# Design review: a nanobody against an Aminobacter DUF427 protein

The starting design was a nanobody (VHH) that laid its CDR3 along a strand of the target, a DUF427 domain-containing protein from Aminobacter. All complexes described here were modeled, and the binding outcomes are predictions drawn from them, not measurements.

Target sequence: MQTGTEELKIRTFDGTVTVTFSDAVIASTTRARVVCVEGEPDVFYIPFEDIYFEMLRAMDKNVHRPDWGMAHFWSVSAVGEAADDFMWAYLAPEPAAAAVANHGAFNPESAGISAVPAEHGIHSTALPDN

Starting design: QVQLVESGGGLVQAGGSLRLSCAASRRTERILAMAWFRQAPGKEREFVAKIKWDDGSTTYGDSVKGRFTISRDNAEYLVYLQMDSLKPEDTAVYYCAAVTGIQEGDDYTIRTYWGQGTQVTVSS

Computed backbone of the complex, before any changes:
């Protein structure tokens, strides 16, 4: 007898996601994944190749998530400011999280996260309005 | 959909052994992995063991490594947990879980199904 079913969805975000800390851009991507769980905010996962690691330092902190595997954490520092638990990632995730392997997710309490959907530009030959 | 049925729990003396079984039926979704979790009263659910369905590779929680063995019958979608050298700290309700994945339009949907659980009690 089934006692419950949990569900999440992973999709590609069609648009640009930018992550900032104070005045510094930490990441910028057009290839973000979005993890969606009903009743919870969406979480963007940004591929490592689009993250500027020079301002990040790996923390001696790991959290085991049985469904997803070991989450590794990074702190951030920029001129005059720092934050712990700024980014986390799954480096060798379980099958359920394979689509976000080596993608960073960012703590919304310290990260500025901007997601701008892609526009479907259609070149118009119509005369511009004044 | 996946329906999970656990069996094999019971009362055992410390140092003894038990074997749990879990059958996955009504399988309309592709199973990626099956796992055992446990929950003792007043504690959070704890990972015990997992087996990936594609290659049969296994992973164990630190508290059970070397004492517990997960195995499977691949064709029948049966999973077993052999529990040896049992300790009173192993007393818990043991849950079987199955993780599935399916592409539904633009979404890759991942579901985790849970069984009802089977009680394991280890007396000192």
């Amino acid at each position: 007898m089934q006692t419950g079913t949990e569900e999440l969805k992973i999709r590609t975000f069609d648009g640009t996601v930018t992550v900032t800390f104070s005045d510094a851009v930490i990441a910028s991507t057009t290839r973000a994944r979005v993890v969606c769980v009903e009743g919870e905010p969406d979480v963007f996962y940004i591929p490592f190749e689009d993250i500027y690691f020079e301002m990040l330092r790996a923390m001696d902190k790991n959290v085991h998530r049985p469904d997803w595997g070991m989450a590794h954490f990074w702190s951030v520092s920029a001129v005059g400011e720092a934050a712990d638990d700024f980014m986390w990632a799954y480096l060798a995730p379980e099958p359920a999280a394979a689509a976000v392997a080596n993608h960073g997710a960012f703590n919304p309490e310290s990260a500025g996260i901007s997601a701008v959907p892609a526009e479907h530009g259609i070149h118009s030959t119509a005369l511009p309005d004044n | 959909q996946v329906q999970l049925v656990e069996s094999g729990g019971g009362l055992v003396q410390a140092g003894g052994s038990l074997r749990l079984s879990c059958a996955a039926s009504r399988r309309t979704e592709r199973i990626l992995a099956m796992a055992w979790f446990r929950q003792a009263p007043g504690k959070e659910r704890e990972f015990v063991a997992k087996i990936k369905w594609d290659d049969g590779s296994t992973t164990y929680g630190d508290s059970v490594k070397g004492r517990f063995t997960i195995s499977r019958d691949n064709a029948e979608y049966l999973v077993y947990l052999q529990m040896d050298s049992l300790k009173p700290e192993d007393t818990a309700v043991y849950y079987c879980a199955a993780v599935t994945g399916i592409q539904e339009g633009d979404d890759y949907t991942i579901r985790t199904y849970w069984g009802q659980g089977t009680q394991v009690t280890v007396s000192s």

Numbering is sequential along each chain, with no antibody scheme applied. Binder residues Tyr108, Ile110, Thr112 and Trp114 paired backbone to backbone with target Ile10, Leu8, Glu6 and Gly4, respectively. Along this stretch, binder Glu104 and Arg111 formed salt bridges with target Lys9 and Glu7. At a second patch, binder Leu32 in CDR1 and Lys52 in CDR2 rested against Pro95 in a target loop, while binder Lys50 paired with target Glu94.

## Trial 1: D107N and R111G

With D107N and R111G introduced into CDR3, predicted binding weakened greatly. Binder Asp107 had rested against target Lys9, and Arg111 had lain across target Thr5 and Glu7. The variant could not be placed reliably. Losing the arginine's packing and salt bridge was a plausible cause, but the two mutations were not separated.

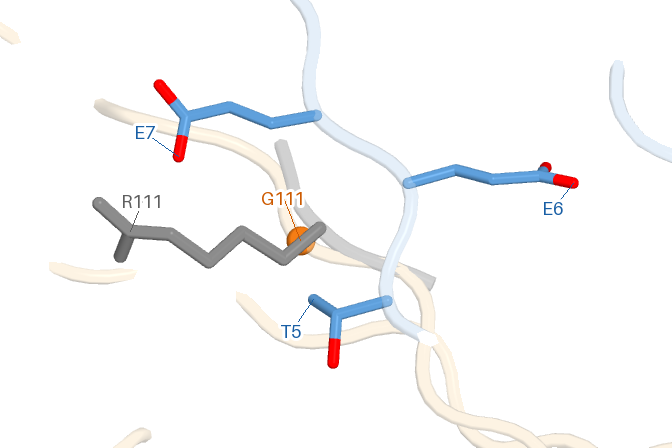
R111G overlaid on the earlier pose near target Thr5, Glu6 and Glu7, with the old side chain gray, the new one orange and target residues blue. Here and below, any dashes link polar atoms that lie close in one sampled model; some don't hold up in repeat predictions, and the text doesn't count them.

## Trial 2: Y108K and R111Y

Edited by Y108K and R111Y, the binder was expected to bind less strongly. Its Tyr108 had paired with the backbone of target Ile10, but no dependable pose showed the new contacts. Tyrosine at 111 retained bulk without the charge that complemented target Glu7, which may have contributed.

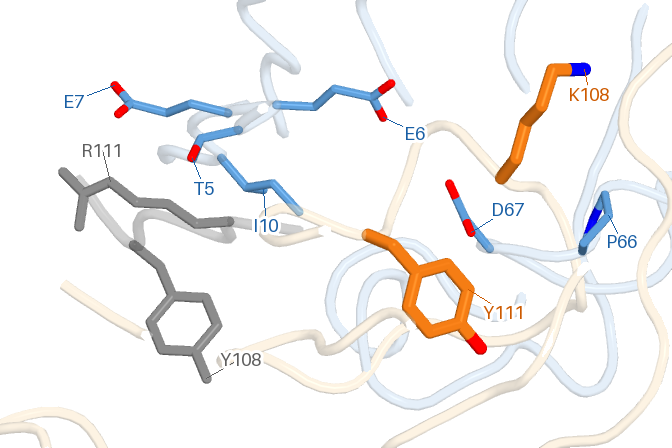
Y108K and R111Y overlaid on the earlier pose, with target Thr5, Glu6, Glu7, Ile10, Pro66 and Asp67.

## Trial 3: Y108N

Of the baseline and the Y108N variant, neither was predicted to be the better binder. Binder Asn108 kept the backbone hydrogen bond to target Ile10, an interaction that needs no aromatic ring. Elsewhere, binder Arg45 and Lys52 gained salt bridges with target Glu6 and Glu94, and binder Lys50 bonded to the backbone of target Pro66, while binder Ile110 lost contact with target Ile10. These shifts brought no net benefit, so the starting design remained the baseline.

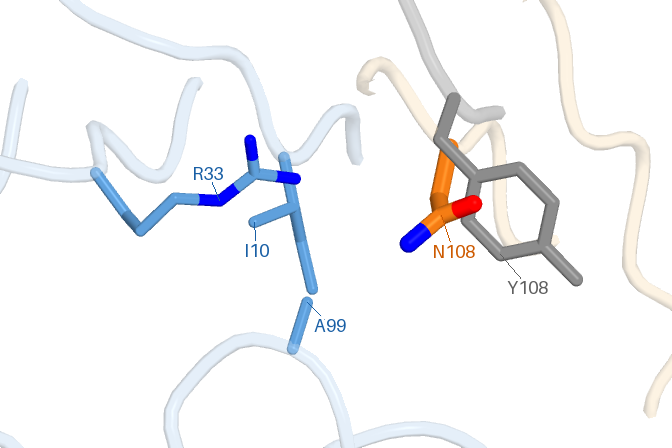
Y108N beside target Ile10, Arg33 and Ala99.

## Trial 4: K50Q and R111P

When K50Q and R111P were introduced, computed binding fell sharply, and the pose became uncertain. The binder gave up the charges that had paired with target Glu94 and Glu7. Proline also fits poorly in a paired strand and may have distorted CDR3, although neither mutation could be blamed alone.

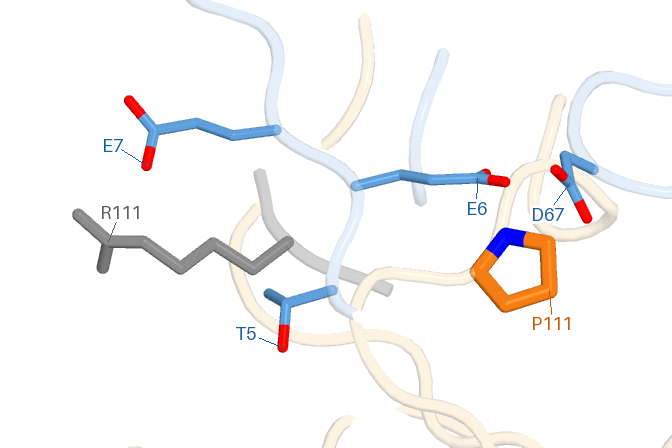
R111P overlaid on the earlier pose, with target Thr5, Glu6, Glu7 and Asp67.

## Trial 5: I110H

Carrying I110H, the binder was predicted to hold the target less strongly. Its Ile110 had nestled against target Leu8, Ile10 and Ala96. The variant had no reliable placement, but a polar imidazole ring probably suited this nonpolar patch less well than isoleucine had.

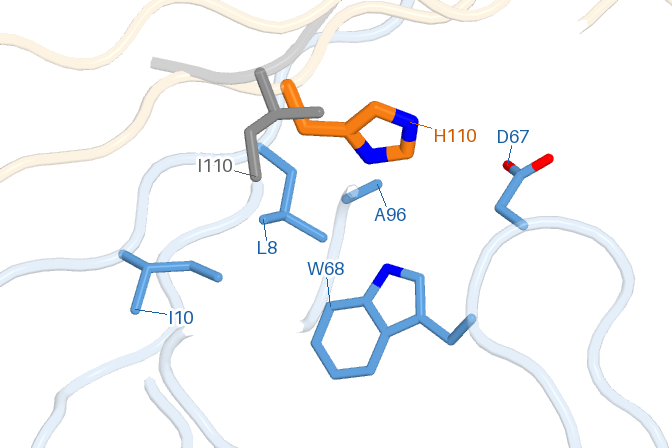
I110H among target Leu8, Ile10, Asp67, Trp68 and Ala96.

## Trial 6: G101Q

Between the baseline and the G101Q variant, the better predicted binder was the variant by a wide margin, and it became the baseline. Neither residue at this CDR3 position touched the target steadily. Elsewhere, binder Leu32 reached target Ala96, the backbone of binder Asp106 hydrogen-bonded to target Arg33, and binder Asp107 bonded to the backbone of target Thr12. Binder Ile110 lost its contact with target Ile10. The benefit therefore appeared indirect: replacing a flexible glycine may have favored a loop shape that fitted the target.

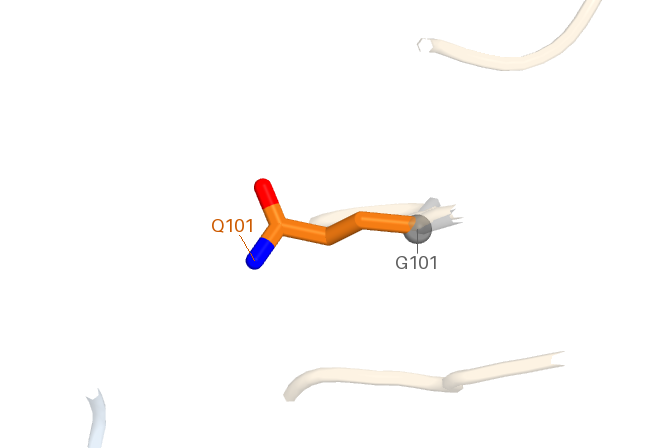
G101Q, with no target residue close enough to be drawn.

## Trial 7: Y108H and Y113S

With Y108H and Y113S in place, modeled binding weakened. Binder His108 kept the backbone bond to target Ile10 but lost the packing against target Ala99 that tyrosine made in this baseline. Binder Ser113 only grazed target Gly4 and Thr5, whereas Tyr113 had rested on Thr5. Either smaller side chain could have accounted for the loss.

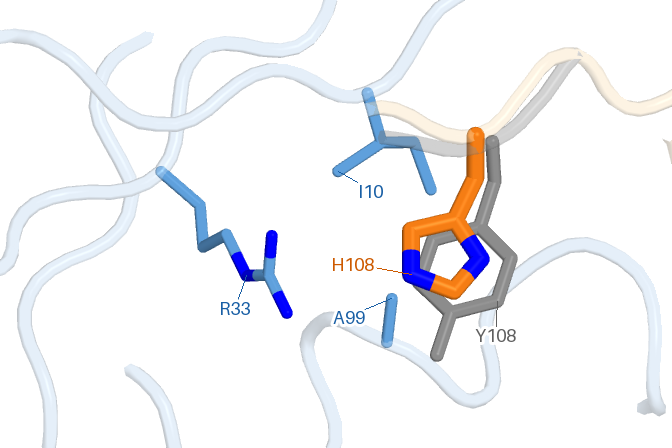
Y108H beside target Ile10, Arg33 and Ala99.

## Trial 8: K52L

After the K52L mutation, the binder was expected to bind more strongly, and the variant became the baseline. Both side chains at this CDR2 position lay against target Pro95. Since the partner was unchanged, the likely explanation was that nonpolar leucine suited the proline ring better than a flexible, charged lysine.

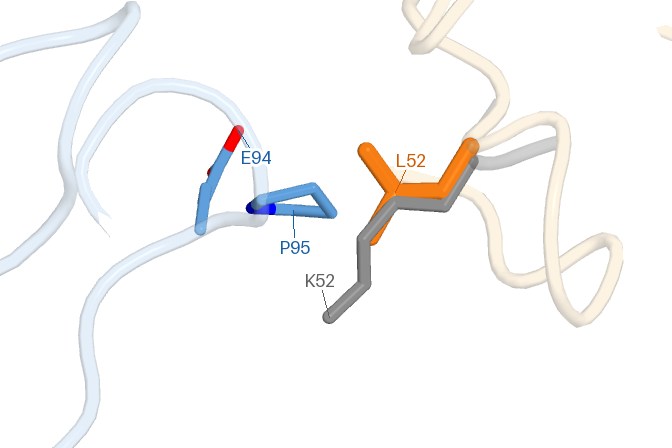
K52L beside target Glu94 and Pro95.

## Trial 9: D107S

Of the baseline and the D107S variant, the prediction favored the baseline. Binder Asp107 had packed against target Arg11 and hydrogen-bonded to the backbone of Thr12. Serine made only glancing contact with target Ile10 and Arg11. It probably lacked both the reach of aspartate and the advantage of a negative charge beside an arginine.

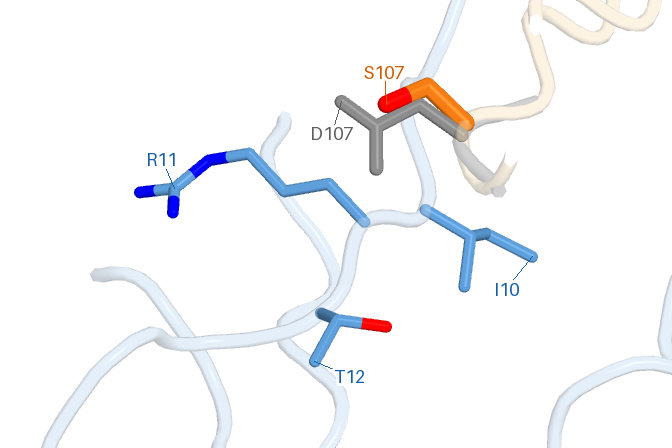
D107S beside target Ile10, Arg11 and Thr12.

## Trial 10: V99L and T112R

When V99L and T112R were introduced into CDR3, predicted binding improved, and both were carried forward. Binder Val99 had only brushed target Ala96, whereas the longer Leu99 packed against target Asp67. Binder Arg112 kept threonine's backbone bond to target Glu6, packed against that residue, and formed salt bridges with it and Asp67. Binder Lys50 also gained a salt bridge to target Asp67. Positive charge appeared to suit this acidic patch, though the trial did not separate the mutations.

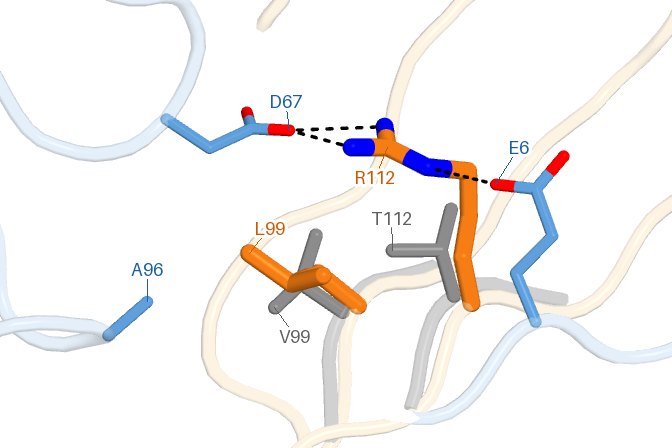
T112R and V99L with target Glu6, Asp67 and Ala96.

## Trial 11: Q101L

Edited by Q101L, the binder was predicted to bind about as strongly, and the baseline kept glutamine. Binder Gln101 had only skimmed target Pro95, and leucine made no lasting contact. Binder Trp114 gained contact with target Thr3, while binder Asp107 lost its bond to target Thr12. The earlier benefit at position 101 thus seemed not to require glutamine's amide.

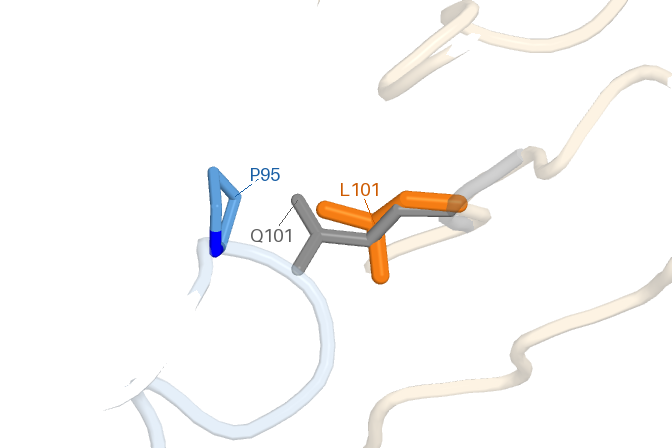
Q101L near target Pro95.

## Trial 12: R112N

Between the baseline and the R112N variant, the better computed binder was the baseline. Binder Asn112 preserved the backbone bond to target Glu6 but lost the packing there and the salt bridges to target Glu6 and Asp67. Because Leu99 remained in the binder, this supported a contribution from the long, charged arginine side chain itself.

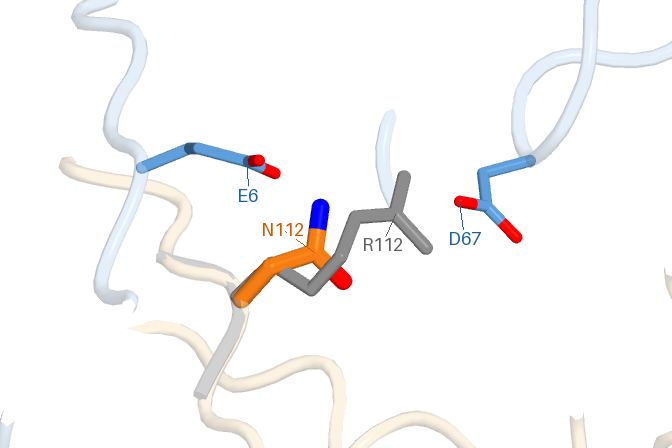
R112N beside target Glu6 and Asp67.

## Trial 13: K50H and I110T

With K50H and I110T introduced, predicted binding declined. Binder His50 scarcely reached target Glu94 and lost lysine's salt bridges to it and Asp67. Binder Thr110 kept the backbone bond to target Leu8 but no longer packed against Leu8 or Ala96. Either loss could have mattered. A new hydrogen bond from binder Gln101 to the backbone of target Ala96 and a salt bridge from binder Asp107 to target Arg11 did not compensate.

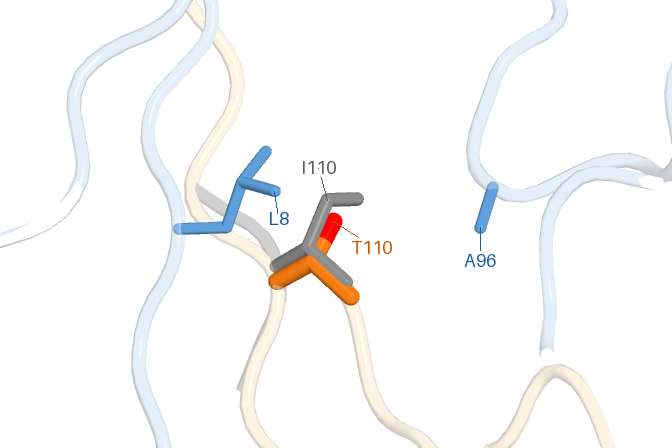
I110T beside target Leu8 and Ala96.

## Trial 14: T109H and R111A

Bearing T109H and R111A, the binder was expected to bind far less strongly. Its Thr109 had touched target Glu7 and hydrogen-bonded to Lys9, while its Arg111 had covered target Thr5 and paired with Glu7. No trustworthy pose emerged. Alanine could not supply that salt bridge, and the bulkier histidine may have added to the damage.

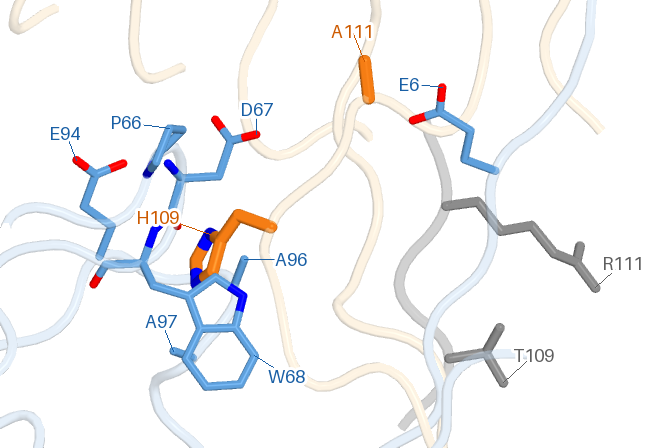
T109H and R111A overlaid on the earlier pose, with target Glu6, Pro66, Asp67, Trp68, Glu94, Ala96 and Ala97.

## Trial 15: Q101P

Of the baseline and the Q101P variant, the baseline was by far the better predicted binder. Pro101 had no steady target contact, yet hydrogen bonds from binder Asp106, Asp107 and Thr109 to target Arg33, Thr12 and Lys9 disappeared, while binder Tyr108 gained packing against target Ile10. Proline's restricted backbone may have prevented a loop shape that glutamine and leucine both allowed.

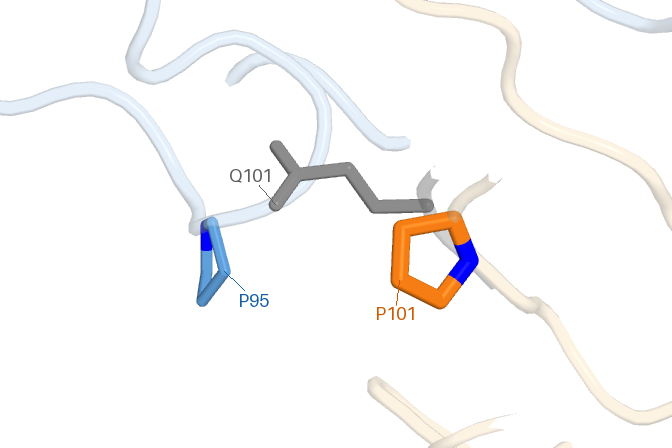
Q101P near target Pro95.

## The final design and what the target wants

The best design carried K52L, V99L, G101Q and T112R. It had a confidently modeled interface and was predicted to bind far better than the starting design.

Final design: QVQLVESGGGLVQAGGSLRLSCAASRRTERILAMAWFRQAPGKEREFVAKILWDDGSTTYGDSVKGRFTISRDNAEYLVYLQMDSLKPEDTAVYYCAALTQIQEGDDYTIRRYWGQGTQVTVSS

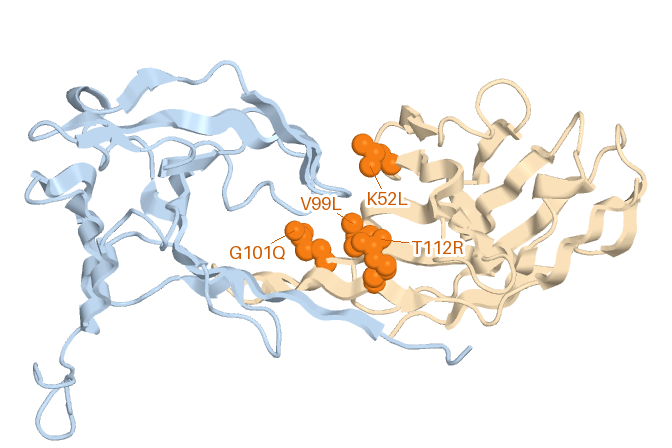
The whole final complex, with the target pale blue, the binder pale orange and side chains that differ from the start as orange spheres.

The predictions favored a CDR3 paired with the target strand from Glu6 to Ile10, with side chains matched to the surrounding surface. That meant nonpolar isoleucine at binder position 110 against target Leu8 and Ala96, arginine at 112 for target Glu6 and Asp67, and aspartate at 107 beside target Arg11. Binder Arg111, facing target Glu7, also looked worth keeping: every variant lacking it fared worse, although each carried another mutation.

Away from the strand, the predictions favored leucine at binder position 52 against target Pro95, and glutamine or leucine at 101, apparently for loop shape. Support for the binder's charged Lys50, hydrogen-bonding Thr109 and packing residues Leu99 and Tyr113 came only from paired mutations. Position 108 tolerated asparagine in the starting design.

The changes to avoid, by these predictions, were glycine or proline at binder position 101, polar residues at 110, serine at 107, and removal of the positive charges facing the target's acidic residues.